# A minibinder against an SCP-2 sterol transfer family protein

A tryptophan offered its broad indole ring at the binding site of the target, an SCP-2 sterol transfer family protein from Actinomycetes. With it came other aromatic and aliphatic side chains and several arginines, all facing a 94-residue helical minibinder. Every structure and outcome here was predicted by a model rather than measured, and real binding may differ.

Target sequence: MRSFTPEWAQAARAAVDAGPTRDGKLPSYWNWIDRARAGYTAVWALGVRESGVYLVLTWKDGTCAAAELTSDPSAADYVLVASQATWDELRAGADPGRVVMYRQLRLERGDVLTFFRVIYFFIESLATLSRLET

Starting binder: DEDEYYRILYKVASYIFGGDPKPPDSVEKSFKKLIKKYKKGDSSKKEIVKDAIALVLQMAKQRNKEVYERLLKIAKENFSPEDFKKLLEKVDGN

Binder helix 1 lay along target M101, Y102, R103 and F116. Helix 3 crossed target R117, Y120 and the tryptophan, W32, which the binder's C-terminal region also reached. Each design was made from the running best, initially the starting binder.

## Helix contacts and the C-terminal tail

Y5M gave a predicted gain and became the running best. In binder helix 1, methionine rested against target L113 just as tyrosine had. A flexible nonpolar chain may have fitted the leucine better, though the contacts showed no difference.

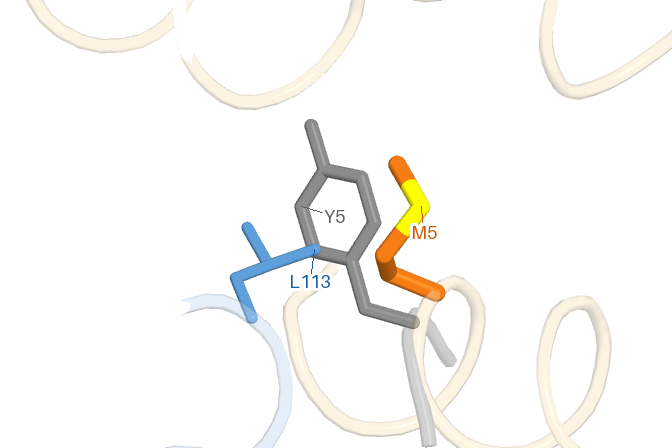
Y5M beside target L113, with the old side chain gray, the new one orange and target residues blue. These views use one predicted model apiece and draw its polar contacts as dashes; only those that persist from model to model count as bonds in the text.

With L55E, the modelled interaction got much weaker. The helix 3 leucine had nestled among target W32, F116 and I119, and the glutamate variant could not be placed reliably. Burying a charge among those hydrophobic groups was probably too costly.

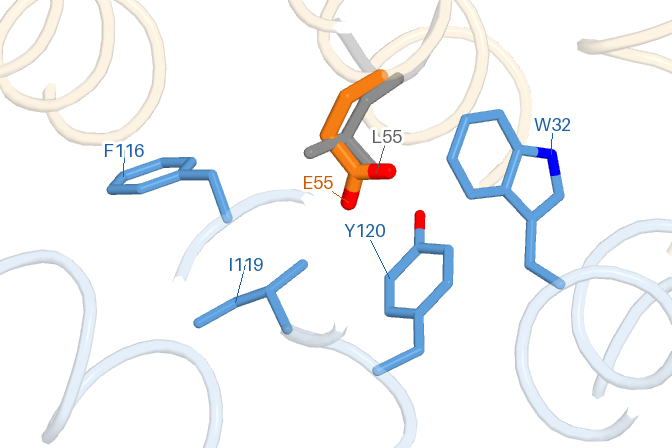
L55E laid onto the earlier pose, with target W32, F116, I119 and Y120.

N94D was expected to hurt. The binder's last residue had made a backbone hydrogen bond to target R35, whereas aspartate only grazed it, and binder Y6 lost its hydrogen bond to target R103. Placing an acid near an arginine did not produce a salt bridge.

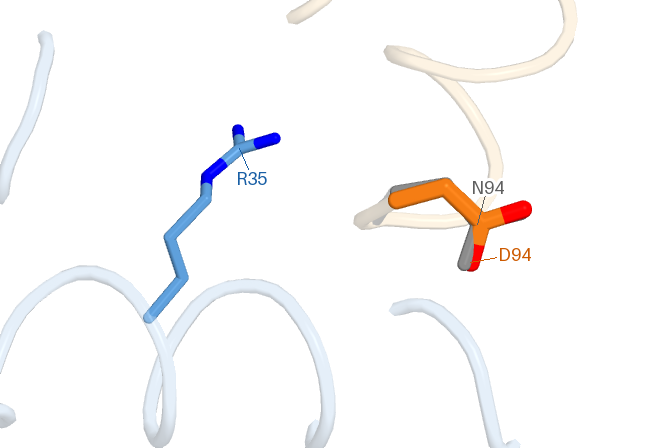
N94D near target R35.

L55Y brought a large predicted loss. Leucine's contacts with target W32, F116 and I119 again gave way to an uncertain binding arrangement. Despite its aromatic lining, this pocket seemed unable to accommodate a bulky ring with a polar tip.

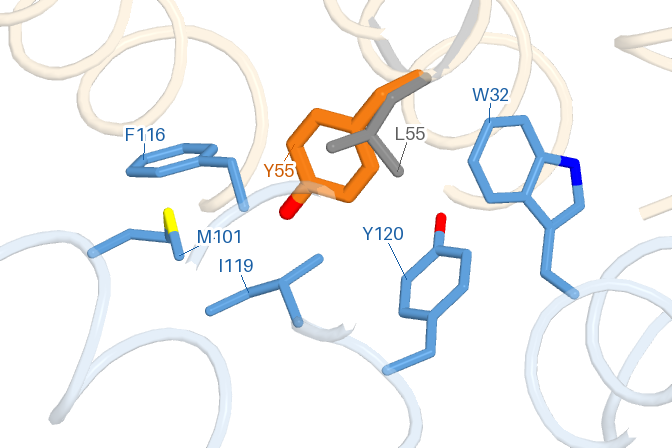
L55Y laid onto the earlier pose, with target W32, M101, F116, I119 and Y120.

## The polar contacts of helix 3

R63D was predicted to be severely damaging. Arginine had formed a salt bridge with target D95 while lying near target R98. Aspartate paired with target R35 instead, with the binder in a different pose. Repulsion from D95 may have disfavored the original arrangement.

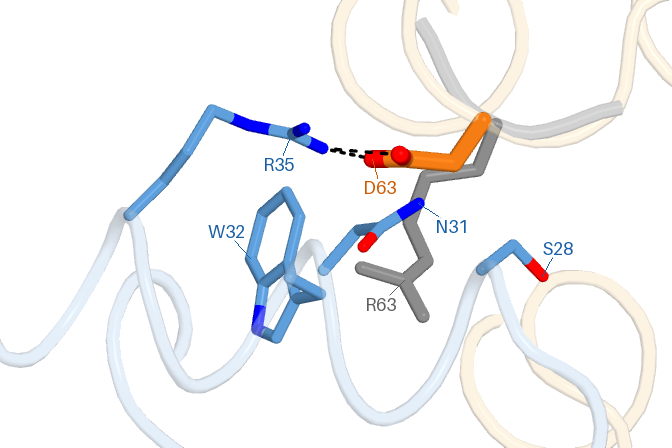
R63D with the old binder laid onto the new pose, beside target S28, N31, W32 and R35.

Q58K left the modelled interaction about as strong and was not kept. Lysine stayed against target W32 but gave up glutamine's hydrogen bonds to target S28 and Y120. Helix 1 lost some contacts and gained others, including binder A13 with target F116, which may have compensated.

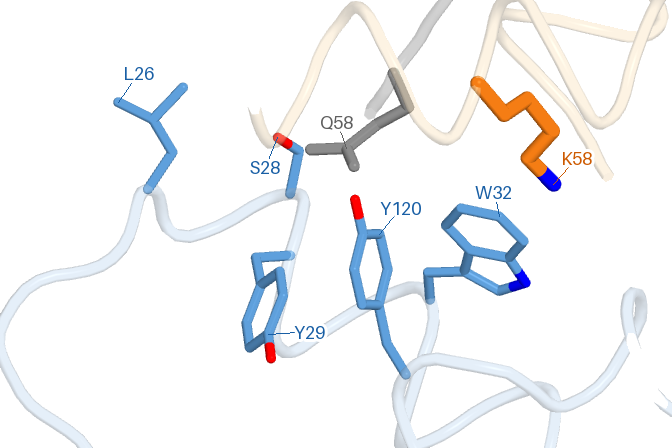
Q58K among target L26, S28, Y29, W32 and Y120.

## Helix 1 and the start of helix 3

For S14D+I48V, the prediction was a large loss. Binder position 14 still met target Y102 and position 48 still met target L113, but binder M59 lost touch with target I119. An acid against an aromatic ring or a shorter hydrophobic chain could each have been costly, and the design did not separate them.

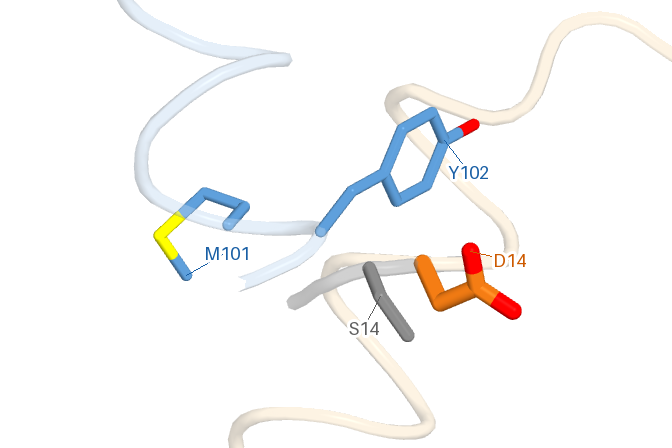
S14D beside target M101 and Y102.

Y6E was expected to help, and it joined Y5M in the running best. Glutamate preserved tyrosine's contacts with target R103 and V112 and replaced the hydrogen bond to R103 with a salt bridge. That charge pairing was the likely benefit, although binder I48 also picked up target T114.

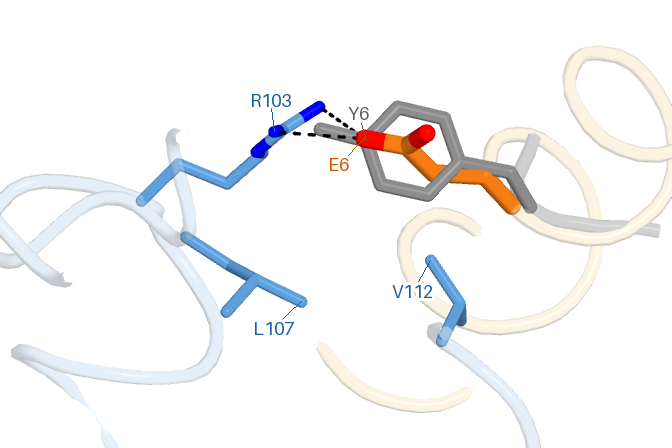
Y6E with target R103, L107 and V112.

F17Y was predicted to be tolerated, without a gain, so phenylalanine stayed. Either ring lay over target G97, R98 and M101, with the same backbone hydrogen bond to R98. The added hydroxyl found no evident partner.

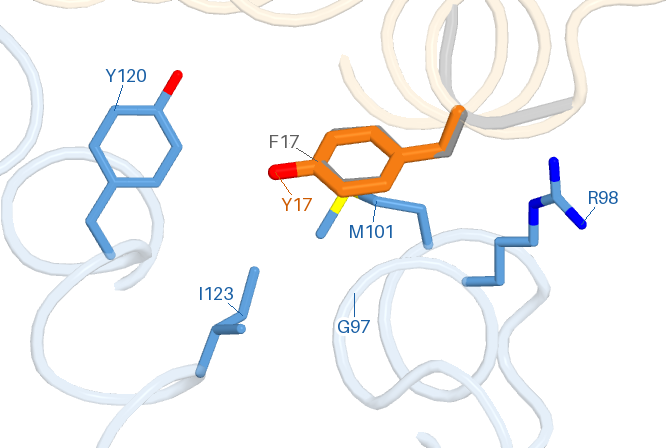
F17Y with target G97, R98, M101, Y120 and I123.

D51W made little predicted difference and was not carried forward. Aspartate's salt bridge to target R117 was exchanged for ring contacts with target W32, F116 and R117, while binder E6 lost its salt bridge to target R103. The extra nonpolar contact may have roughly repaid the lost charge pairs.

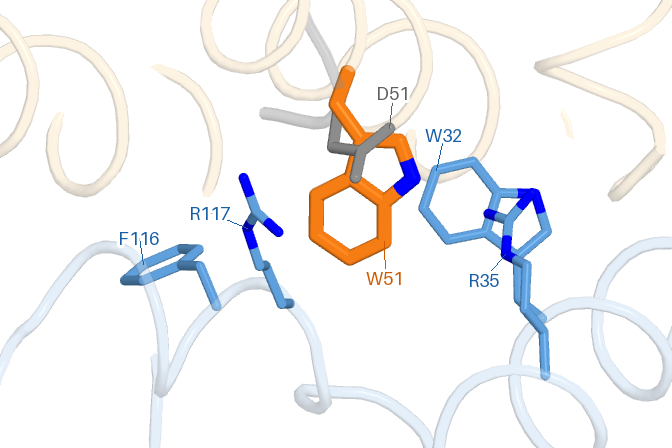
D51W among target W32, R35, F116 and R117.

F17R+E47K made the modelled interaction far weaker. The pose shifted, and binder position 17 left target G97, R98 and M101 for Y120 and the like-charged K25. Binder position 47, previously just brushing target R117, had no lasting contact. Losing the ring seemed the likelier cause, but neither swap was tested alone.

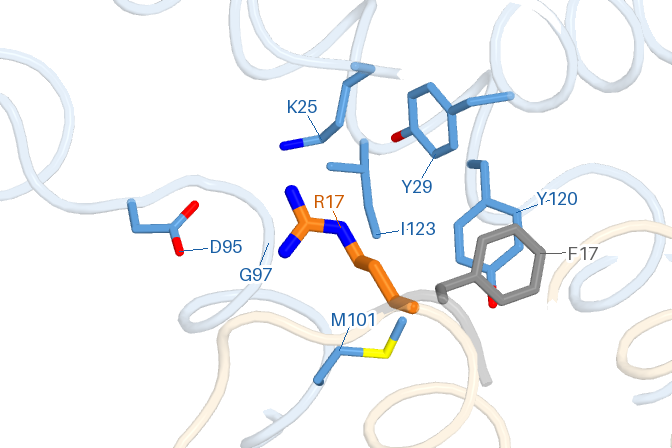
F17R with the old binder laid onto the new pose, near target K25, G97, M101 and Y120.

S14A+R63K came out about even in the prediction, and the running best stood. Alanine kept serine's contact with target Y102 but not with M101. Lysine maintained the salt bridge to target D95, so both conservative swaps preserved much of the local chemistry.

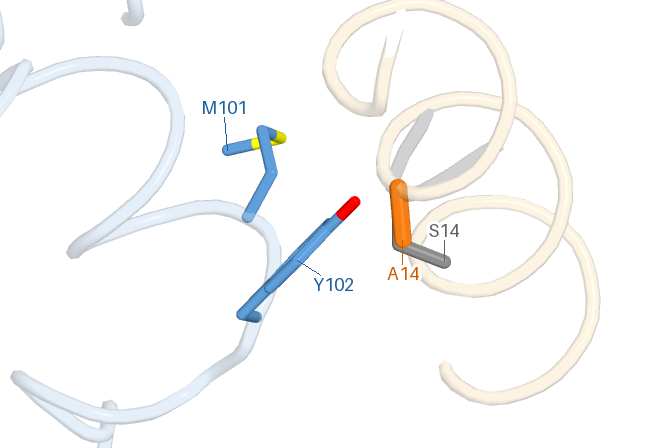
S14A beside target M101 and Y102.

## Along the face of helix 3

M59V was expected to hurt badly. Methionine had reached target M101, I119 and Y120 and made a backbone hydrogen bond to Y120, whereas valine merely leaned on Y120. The short, branched chain apparently could not span this hydrophobic patch.

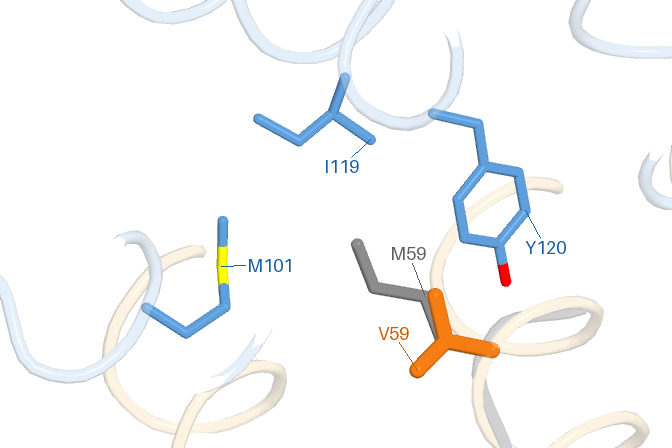
M59V with target M101, I119 and Y120.

Q62V produced a predicted loss. Glutamine had lain against target K25, L26 and Y29 and hydrogen-bonded to the L26 backbone. Valine touched target Y29, W32 and Y120, but these aromatic contacts seemed a poor exchange for a polar hold on the target loop.

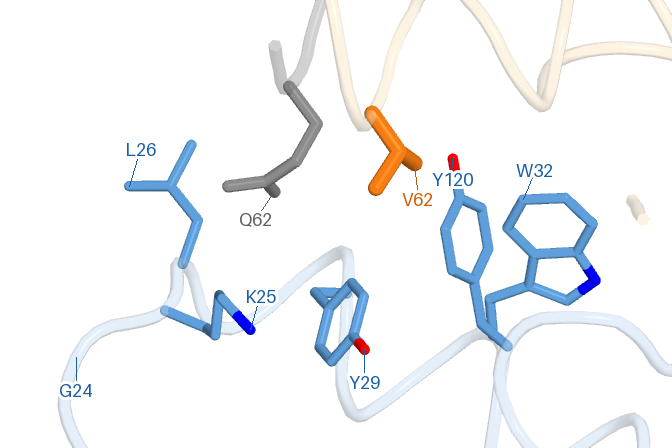
Q62V among target K25, L26, Y29, W32 and Y120.

After D51E, the modelled interaction got weaker. Both acids formed the salt bridge to target R117, but binder L55 lost its contact with target Y120. Size alone was an unlikely explanation, since tryptophan had been tolerated here. Holding the bridge with a longer chain may have nudged the helix.

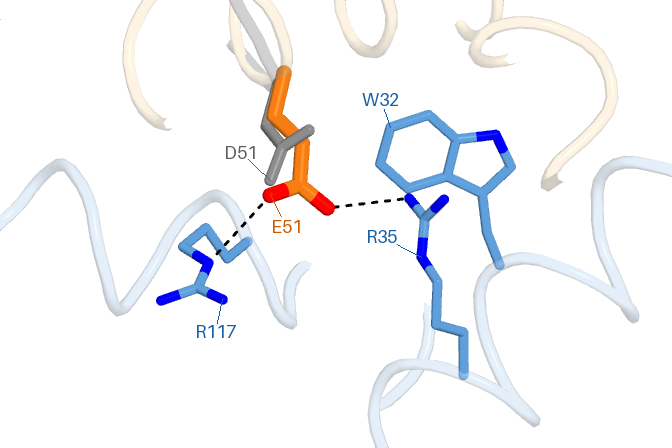
D51E near target W32, R35 and R117.

R63T was predicted to be neutral and was not adopted. Threonine made no persistent target contact, giving up both the salt bridge to target D95 and the proximity to positive target R98, effects that perhaps cancelled. This suggested that R63D had suffered from the added acid more than from the missing bridge.

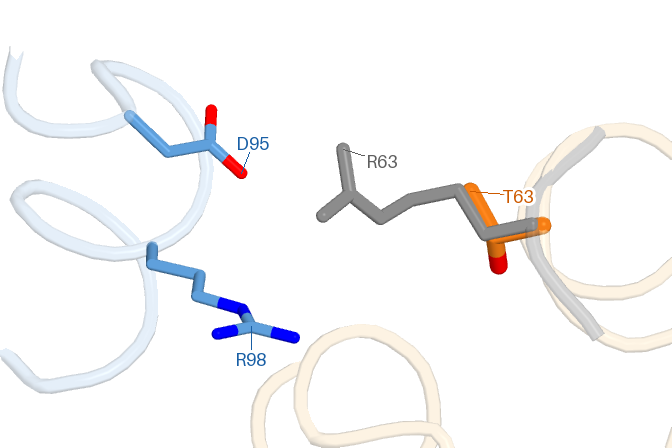
R63T with target D95 and R98.

## The end of helix 1 and the surface around target W32

G18Y led to a steep predicted loss. Glycine had only skimmed target R98 and Y102, while tyrosine spread across target D95, G97, R98, M101 and Y102, hydrogen-bonding to D95 and the R98 backbone. The pose shifted, however, separating binder M5 from target L113 and binder L9 from target F116. The ring seemed to gain its contacts at the expense of the helix's overall fit.

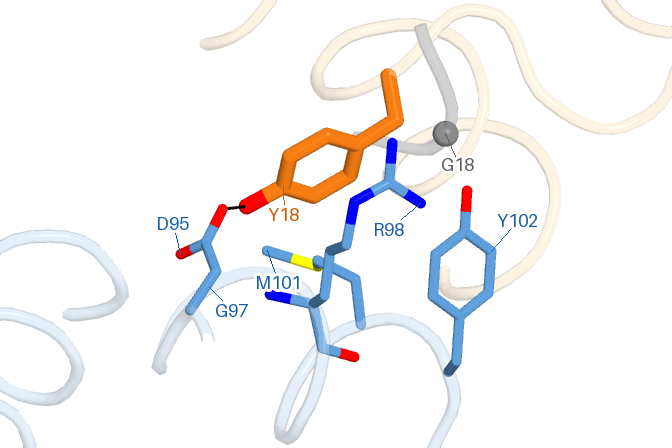
G18Y among target D95, G97, R98, M101 and Y102.

G18K+L55I was predicted to be advantageous, and both swaps entered the running best. Lysine made a backbone hydrogen bond to target R98, where glycine had scarcely made contact, and isoleucine retained leucine's partners, target W32, F116, I119 and Y120. Binder L9, A13 and V49 gained contacts with target V112, F116 and L113, respectively. The helices may have settled more closely, but neither swap could be credited alone.

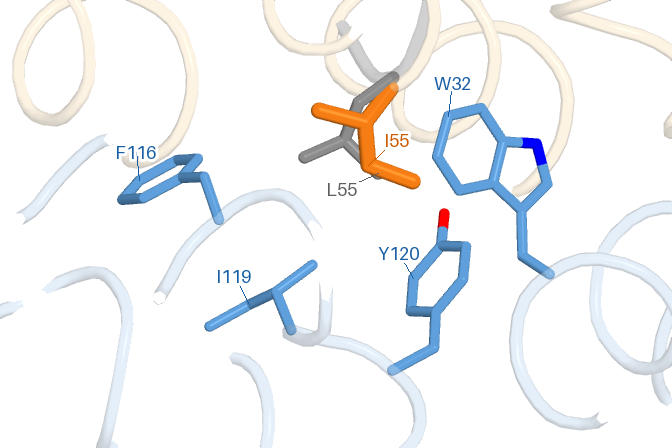
L55I with target W32, F116, I119 and Y120.

V91Y weakened the modelled interaction and was dropped. Tyrosine rested on target W32, but this position's backbone hydrogen bond moved from W32 to target S28, and binder K90 lost its own backbone bond to W32. The larger side chain probably disturbed how helix 5 met the tryptophan.

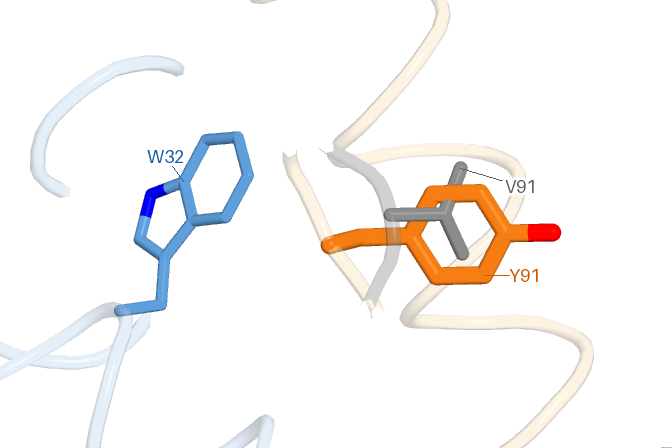
V91Y beside target W32.

## The whole interface

The best design overall carried Y5M+Y6E+G18K+L55I. Its modelled interaction was far stronger than that of the starting binder, and its interface was predicted with confidence.

Final binder: DEDEMERILYKVASYIFKGDPKPPDSVEKSFKKLIKKYKKGDSSKKEIVKDAIAIVLQMAKQRNKEVYERLLKIAKENFSPEDFKKLLEKVDGN

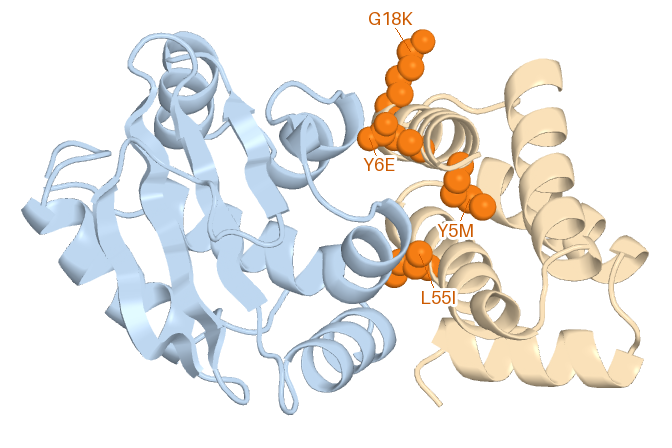
The final complex, with the target pale blue, the binder pale orange and the side chains that differ from the start as orange spheres.

The predictions favored an aliphatic core against target W32, F116, I119 and Y120, supplied by leucine or isoleucine at binder position 55 and a long methionine at 59. On helix 1, they favored methionine at 5 against target L113 and glutamate at 6 opposite target R103, and accepted either phenylalanine or tyrosine at 17 over target M101. Lysine at 18 was favored in combination with isoleucine at 55.

Around that core, the predictions preferred glutamine at binder position 62 for its bond to the target L26 backbone, and the original V91 and N94 for their backbone bonds to target W32 and R35. Other polar contacts were negotiable, as binder position 58 tolerated lysine, 63 threonine and 51 tryptophan, although aspartate did better than glutamate at 51.

The swaps most clearly to avoid, by these predictions, were glutamate or tyrosine at 55, a short valine at 59, a bulky ring at 18 and an acid at 63 near target D95, along with the pairs S14D+I48V and F17R+E47K.